Researcher: A methionine in a loop sits at the heart of this site. The target is a thioredoxin-like fold domain-containing protein from Pogseptimavirus VspSw1, and the design is an 89-residue minibinder.

Target sequence: MKIYLFSSNGCYPCEKAQDVVSKILKENPLIDIIKVTRPDPLFASYGVVMVPTLLIDPGDKPGAALVGVSNITKVEVEGLLRDFGFLQ

Starting binder: DPIAEKAARKLRRIIHKYAPPSEIDVLGLDEQGEVVRRLARKDKALRAAADDDGDDEKLLRVLAAVTIEYEPKQVVLATAALTIVKRMQ

Predicted starting complex, target first:
């Protein structure tokens, strides 16, 4: 089970997404969200064409993603985390 | 394979039309062109949608479904396609 935030340097929408993620991590210290920037083969592995993108990869079943800063809100990310059992 | 190339070109064009430049990962579009070509060589519905001029939404919906069917690890590509469909509306 892995949770990724795909980002790039100099990307203002990615900075806004990181702010959301940072707040969630501060409130939930057992959750690990891994920031991924280029060069990293994970971009090609998961089919990333837009940044920011948040991905939950359970490993043994299809994951879920939020693509674009407008979808990476605290409510949306927390909802997705609950769906996968990381939050109550 | 001209239809597979058409599918890859259409995805690039559609993303550039509906996504702000600040959110486009240009290298990712290049990398995913190979995935789209691979899928379009295999799947008849994707080939038909790519060959059908004038229905970009159908192409994206078919691409998302075909991606999940054949390469479910590419879930981000499928989700990006459906995100763009929402922006068309």
């Amino acid at each position: 089970m892995k949770i990724y935030l795909f980002s790039s340097n100099g990307c203002y929408p990615c900075e806004k997404a990181q702010d959301v993620v940072s707040k969630i991590l501060k409130e939930n210290p057992l959750i690990d969200i891994i920031k991924v920037t280029r060069p990293d083969p994970l971009f090609a592995s998961y089919g990333v064409v837009m940044v920011p993108t948040l991905l939950i990869d359970p490993g043994d079943k299809p994951g879920a993603a939020l693509v674009g800063v407008s979808n990476i809100t605290k409510v949306e990310v927390e909802g997705l985390l609950r769906d996968f059992g990381f939050l109550q | 394979d001209p239809i597979a190339e058409k599918a890859a070109r259409k995805l690039r064009r559609i993303i550039h039309k509906y996504a702000p430049p600040s959110e486009i990962d240009v290298l990712g579009l290049d990398e995913q062109g190979e995935v789209v070509r691979r899928l379009a060589r295999k799947d008849k519905a994707l080939r038909a949608a790519a060959d059908d001029d004038g229905d970009d939404e159908k192409l994206l919906r078919v691409l998302a479904a075909v991606t999940i069917e054949y390469e479910p690890k590419q879930v981000v590509l499928a989700t990006a396609a459906l995100t763009i469909v929402k922006r068309m509306q």

How do they meet?

Modeller: Every structure and outcome here comes from a prediction, not an assay. That methionine, the target's M50, lies between the binder's A19 and I84. The binder's loop around E23 and D25 follows the target's V49 to V51, helix 2 faces the target's R38, and helix 5 covers its Y46, G47, A65 and V67. Each mutant is compared with the parent sequence, the best design so far.

Researcher: Does A19V favour binding or disfavour it?

Modeller: Neither, the prediction suggests, so the parent stays. Valine touches the target's M50 as alanine does, but the pose shifts. The binder's loop loses the target's P13 and V69 and gains backbone hydrogen bonds to R38, perhaps an even trade.

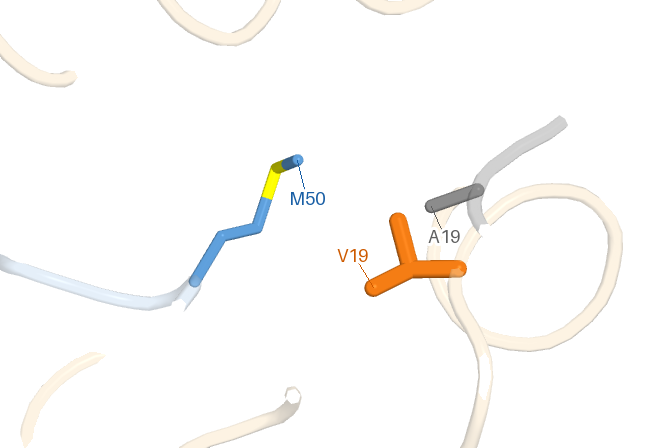
A19V beside the target's M50, with the old side chain gray, the new one orange and target residues blue. The close-ups each come from a single predicted structure, whose polar contacts are dashed; a bond that most other predictions lack is treated as absent in the text.

Researcher: Is the I24W mutant a stronger or weaker binder than the parent?

Modeller: Much weaker, as predicted. The loop isoleucine only grazes the target's V49, and with tryptophan no reliable pose emerges. The large ring may not fit where this loop meets the target.

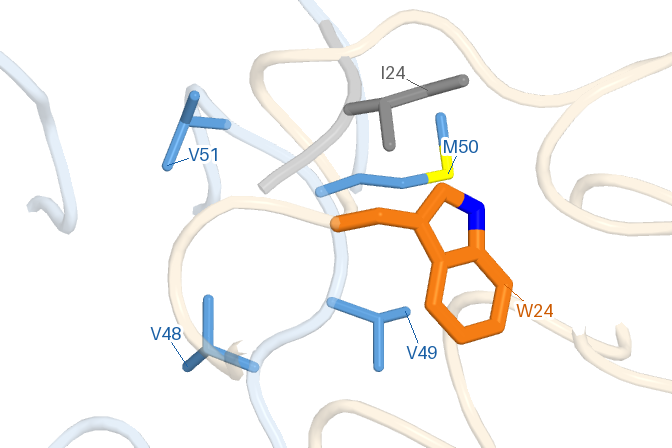
I24W overlaid on the parent's pose, near the target's V48 to V51.

Researcher: Does A80F raise, lower or preserve binding?

Modeller: It lowers predicted binding sharply. Alanine in helix 5 rests against the target's V67, and phenylalanine reaches M50 as well. Despite the added hydrophobic contact, the ring probably crowds a space suited to a methyl group.

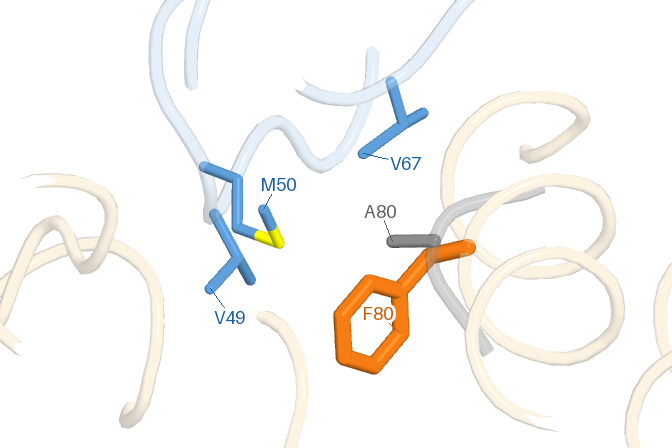
A80F with the target's V49, M50 and V67.

Researcher: Would E23Y hurt how this binder sticks?

Modeller: Yes, it's predicted to hurt badly. The loop glutamate lies against the target's P13, pairs backbones with V51 and hydrogen-bonds to the backbone of V69. The tyrosine mutant has no dependable pose, perhaps because a bulky ring cannot stand in for that flexible carboxylate.

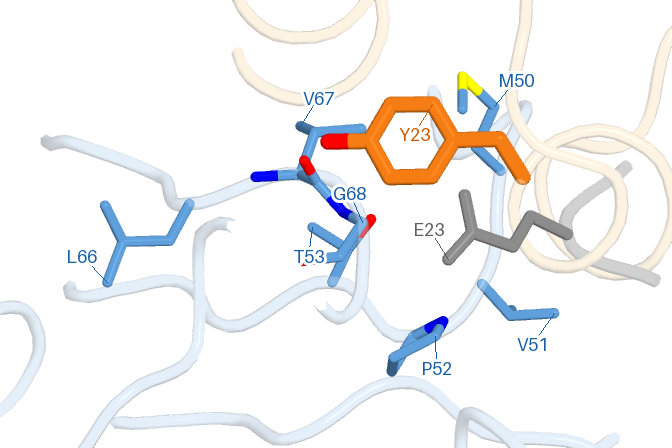
E23Y overlaid on the parent's pose, near the target's M50 to T53 and L66 to G68.

Researcher: Should I expect K73R to boost binding?

Modeller: No, expect a steep decline. Lysine, in the loop before helix 5, leans on the target's Y46, while arginine finds no lasting partner. The binder's S22 and E23 also leave the target's P13, and E23 loses V69. The charge is unchanged, so shape may be what matters.

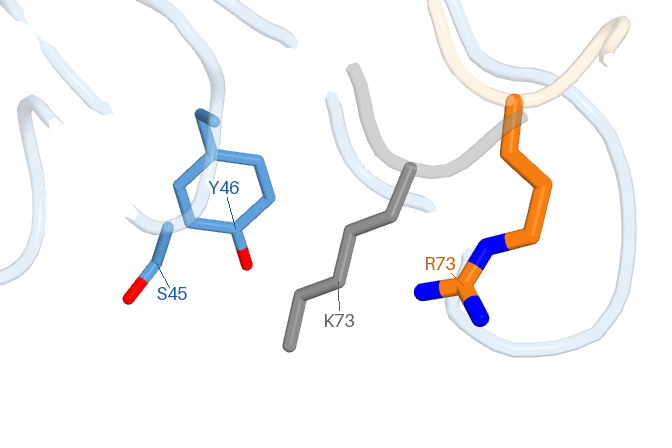
K73R beside the target's S45 and Y46.

Researcher: Is D25E favourable or unfavourable?

Modeller: Strongly unfavourable in the model. Both acids form a salt bridge with the target's R38, touch F43 and V49, and pair backbones with V49. The extra methylene may displace the binder's loop, which loses P13 and V69. However, A19V loses those without penalty, so the explanation is incomplete.

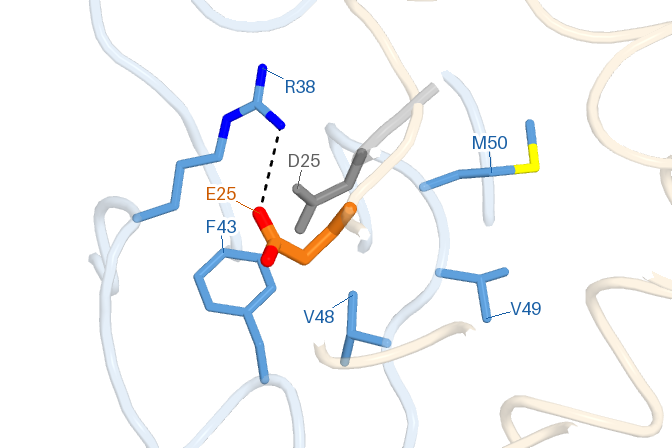
D25E with the target's R38, F43 and V48 to M50.

Researcher: Does E23D make a stronger or weaker binder?

Modeller: A far weaker one is predicted. Aspartate gives up the target's P13 and V51 for G68 and S70, hydrogen-bonding to V69 and S70. Meanwhile the binder's D25 loses its salt bridge with R38. The shorter acid seems to pull the loop out of register.

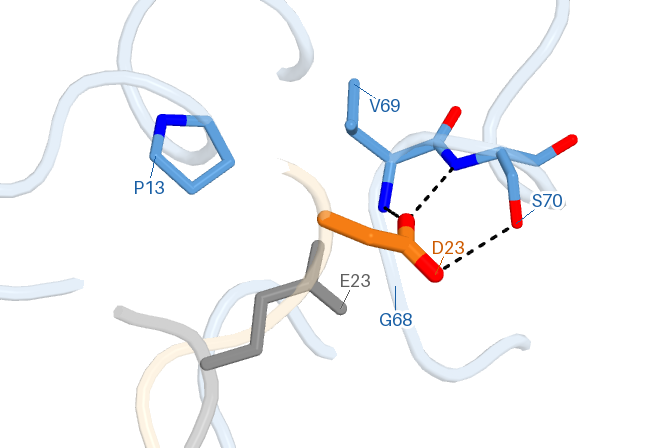
E23D with the parent overlaid on the new pose, near the target's P13 and G68 to S70.

Researcher: Will Q74H raise, lower or preserve binding?

Modeller: It should preserve it, and the parent stays. The loop glutamine hydrogen-bonds to the backbone of the target's A44 and G47, whereas histidine only brushes that stretch. Those bonds appear dispensable.

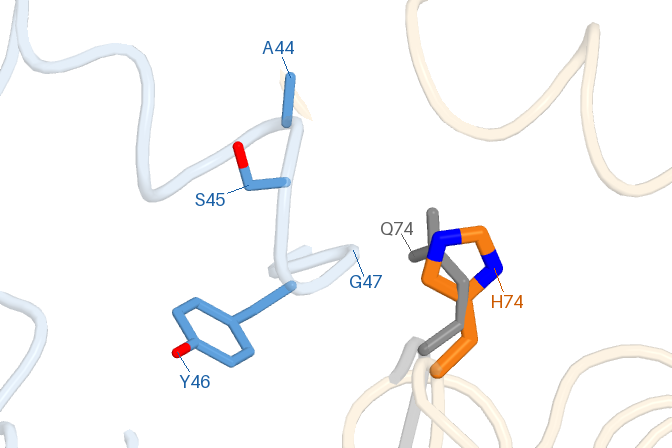
Q74H beside the target's A44 to G47.

Researcher: Would G28L hurt?

Modeller: Yes, severely, by the prediction. This helix 2 glycine sits just at the reach of the target's R38, V48 and V49, and leucine leaves no trustworthy pose. Having no side chain probably lets the helix approach closely.

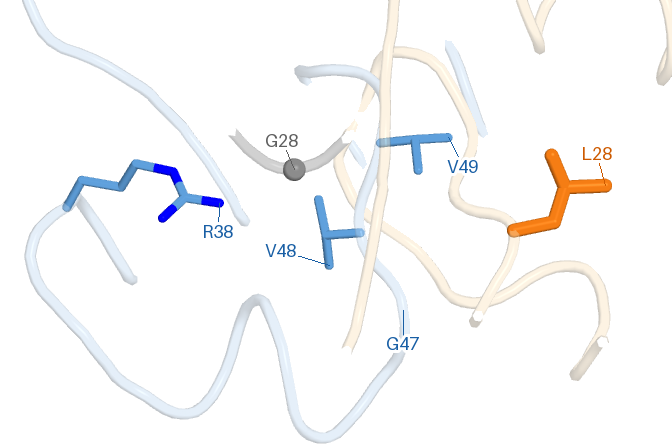
G28L overlaid on the parent's pose, near the target's R38 and G47 to V49.

Researcher: Can I expect a boost from T79A?

Modeller: Yes, a boost is likely, and this mutant becomes the parent sequence. Threonine in helix 5 contacts the target's A65 and V67, while alanine keeps only A65. Removing a branched, partly polar side chain may let the helix settle better against this nonpolar strand.

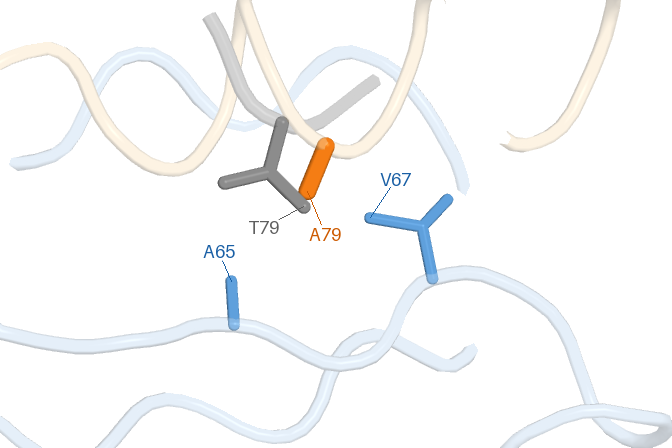
T79A with the target's A65 and V67.

Researcher: On that new parent, does Q74P favour binding or disfavour it?

Modeller: It heavily disfavours predicted binding. In this parent the glutamine has no persistent target contact, and proline merely skims the target's Y46 and L55. Since histidine is tolerated, I suspect proline's rigid backbone distorts the entry into helix 5.

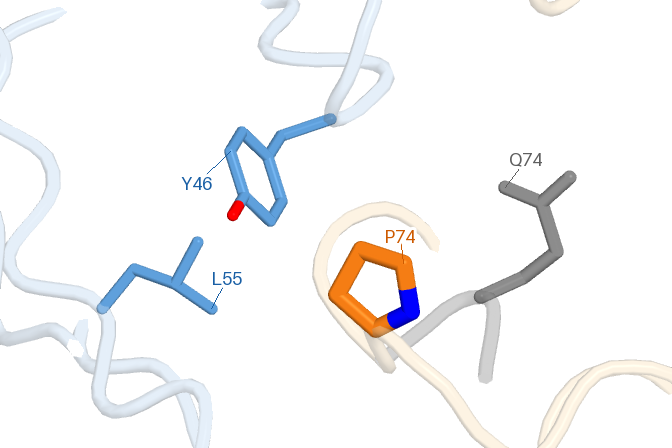
Q74P near the target's Y46 and L55.

Researcher: Is the A7G mutant stronger or weaker?

Modeller: Much weaker, computationally. Neither residue holds a contact with the target from this spot in helix 1, though the binder's L27 loses the target's R38. Glycine tends to destabilise helices, so the cause may lie in the binder's own fold.

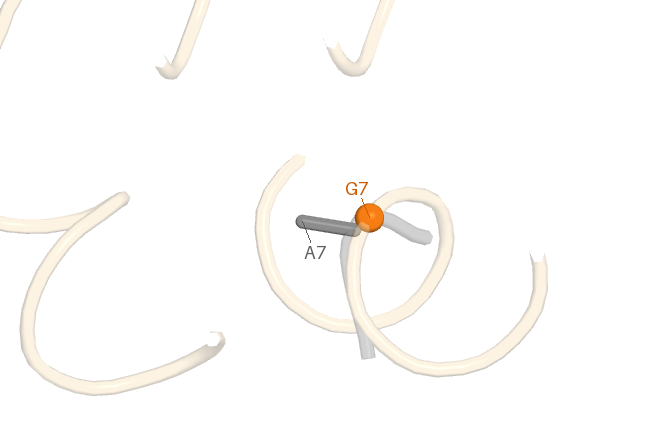
A7G, with no target residue close enough to draw.

Researcher: What does V75D do to binding?

Modeller: It's predicted to lower it greatly. Valine at the start of helix 5 rests on the target's G63 and A64, and aspartate loses both. The binder's L27 and L29 also let go of R38 and V49. A charge probably suits this nonpolar patch poorly.

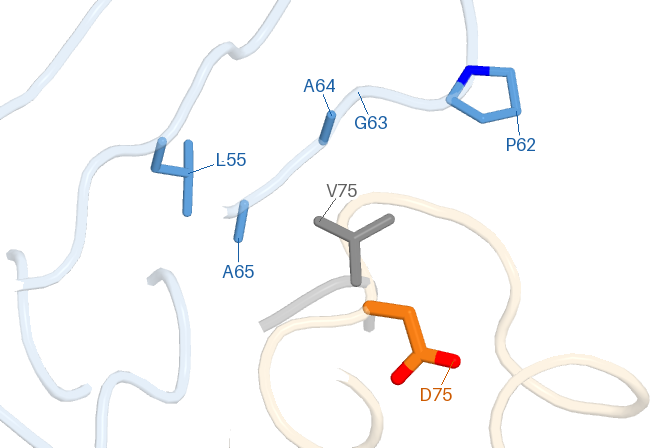
V75D with the target's L55 and P62 to A65.

Researcher: Would V85L hurt the binder's grip?

Modeller: Yes, a large loss is predicted. Neither side chain keeps in touch with the target from this part of helix 5, and the mutant even gains contacts elsewhere, with the target's A44, G47 and K61. The contacts don't explain this result.

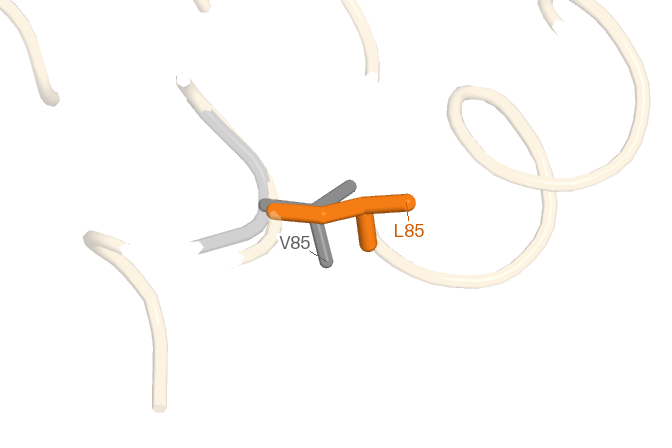
V85L, with no target residue within drawing range.

Researcher: Should I expect V76A to improve binding?

Modeller: Yes, an improvement is likely, and it joins T79A in the parent sequence. In the outgoing parent, this helix 5 valine touches the target's T53. Alanine instead meets V48 and makes a backbone hydrogen bond with Y46, while the binder's V75 gains L55. The smaller side chain seems to let the backbones draw together.

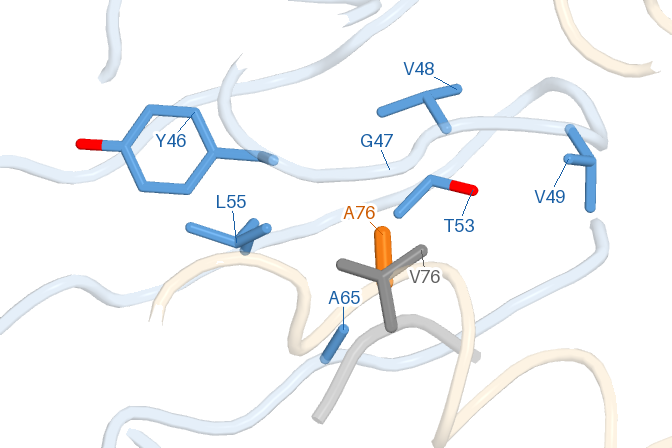
V76A with the target's Y46 to V49, T53, L55 and A65.

Researcher: With both swaps in place, does E23A favour binding?

Modeller: No, the model strongly disfavours it. Alanine touches the target's M50 but forfeits P13 and the hydrogen bonds to V51 and V69. The binder's D25 also loses F43 and its backbone pairing with V49. Taken with tyrosine and aspartate, this suggests the loop needs both glutamate's reach and its carboxylate.

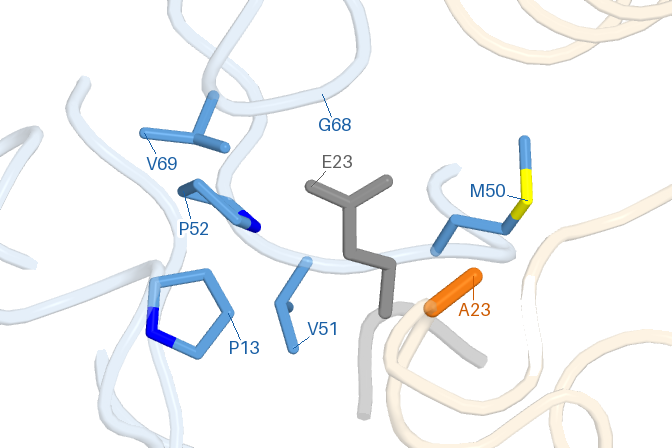
E23A with the target's P13, M50 to P52, G68 and V69.

Researcher: Is the Q74L mutant stronger or weaker?

Modeller: Neither, it's predicted to be about on par, so the parent stays. Here glutamine again hydrogen-bonds to the backbone of the target's A44 and G47, and leucine trades that for nonpolar contact with Y46 and G47. The position seems to accept either chemistry.

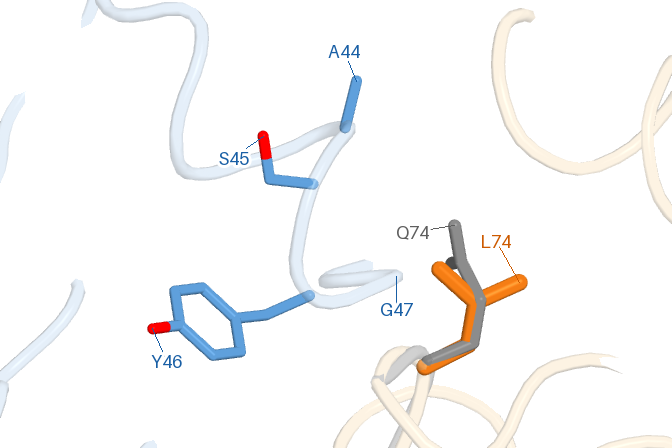
Q74L beside the target's A44 to G47.

Researcher: Does S22M raise, lower or preserve binding?

Modeller: It lowers it markedly in the prediction. The loop serine nestles against the target's P13, and the methionine mutant has no credible pose. A long side chain may crowd the loop or disturb its shape.

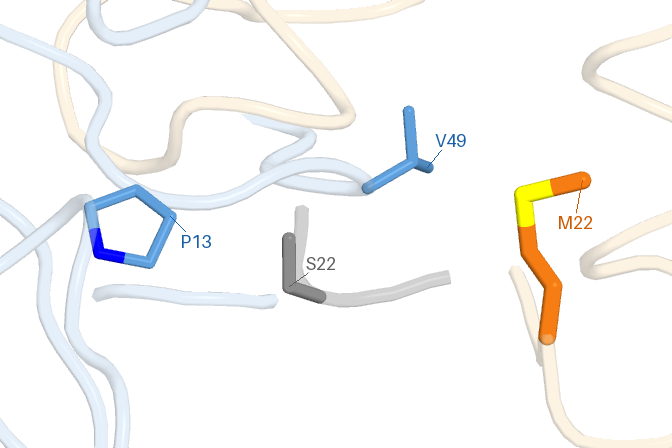
S22M overlaid on the parent's pose, near the target's P13 and V49.

Researcher: Which design comes out best overall?

Modeller: The one carrying T79A+V76A. It is predicted to bind far better than the starting design, with a confidently modelled interface.

Final binder: DPIAEKAARKLRRIIHKYAPPSEIDVLGLDEQGEVVRRLARKDKALRAAADDDGDDEKLLRVLAAVTIEYEPKQVALAAAALTIVKRMQ

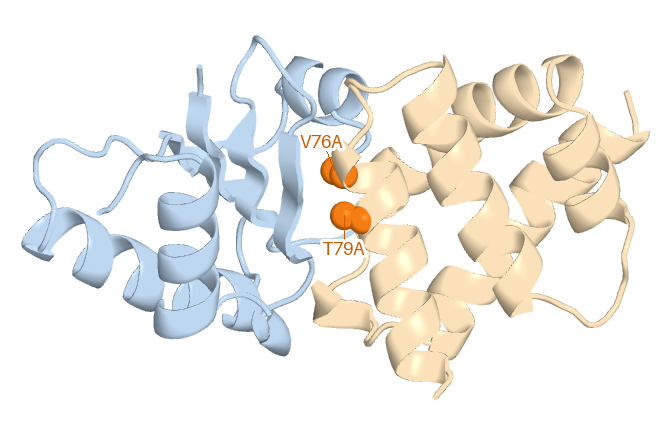
The final complex, with the target pale blue, the binder pale orange and the side chains of A76 and A79 as orange spheres.

Researcher: So what does this target want from a binder?

Modeller: The predictions favour a close fit along the backbone of the target's Y46 to V51. The binder's loop does best with a small S22 against P13, glutamate at 23 reaching the backbone of V69, and aspartate at 25 pairing with R38. Helix 2 adds a salt bridge from E31 to R38 and appears to need its glycine at 28.

Helix 5 is favoured with a low, nonpolar face: valine at 75 against the target's L55 and A64, and alanines at 76, 79 and 80 against V48, A65 and V67. Just before it, lysine at 73 suits the target's Y46, while 74 accepts glutamine, histidine or leucine.

The predictions argue against bulk at binder positions 22, 24, 28 and 80, changing the length of either loop acid, arginine at 73, proline at 74 and a negative charge at 75. They also favour keeping A7 and V85, although neither holds a contact with the target.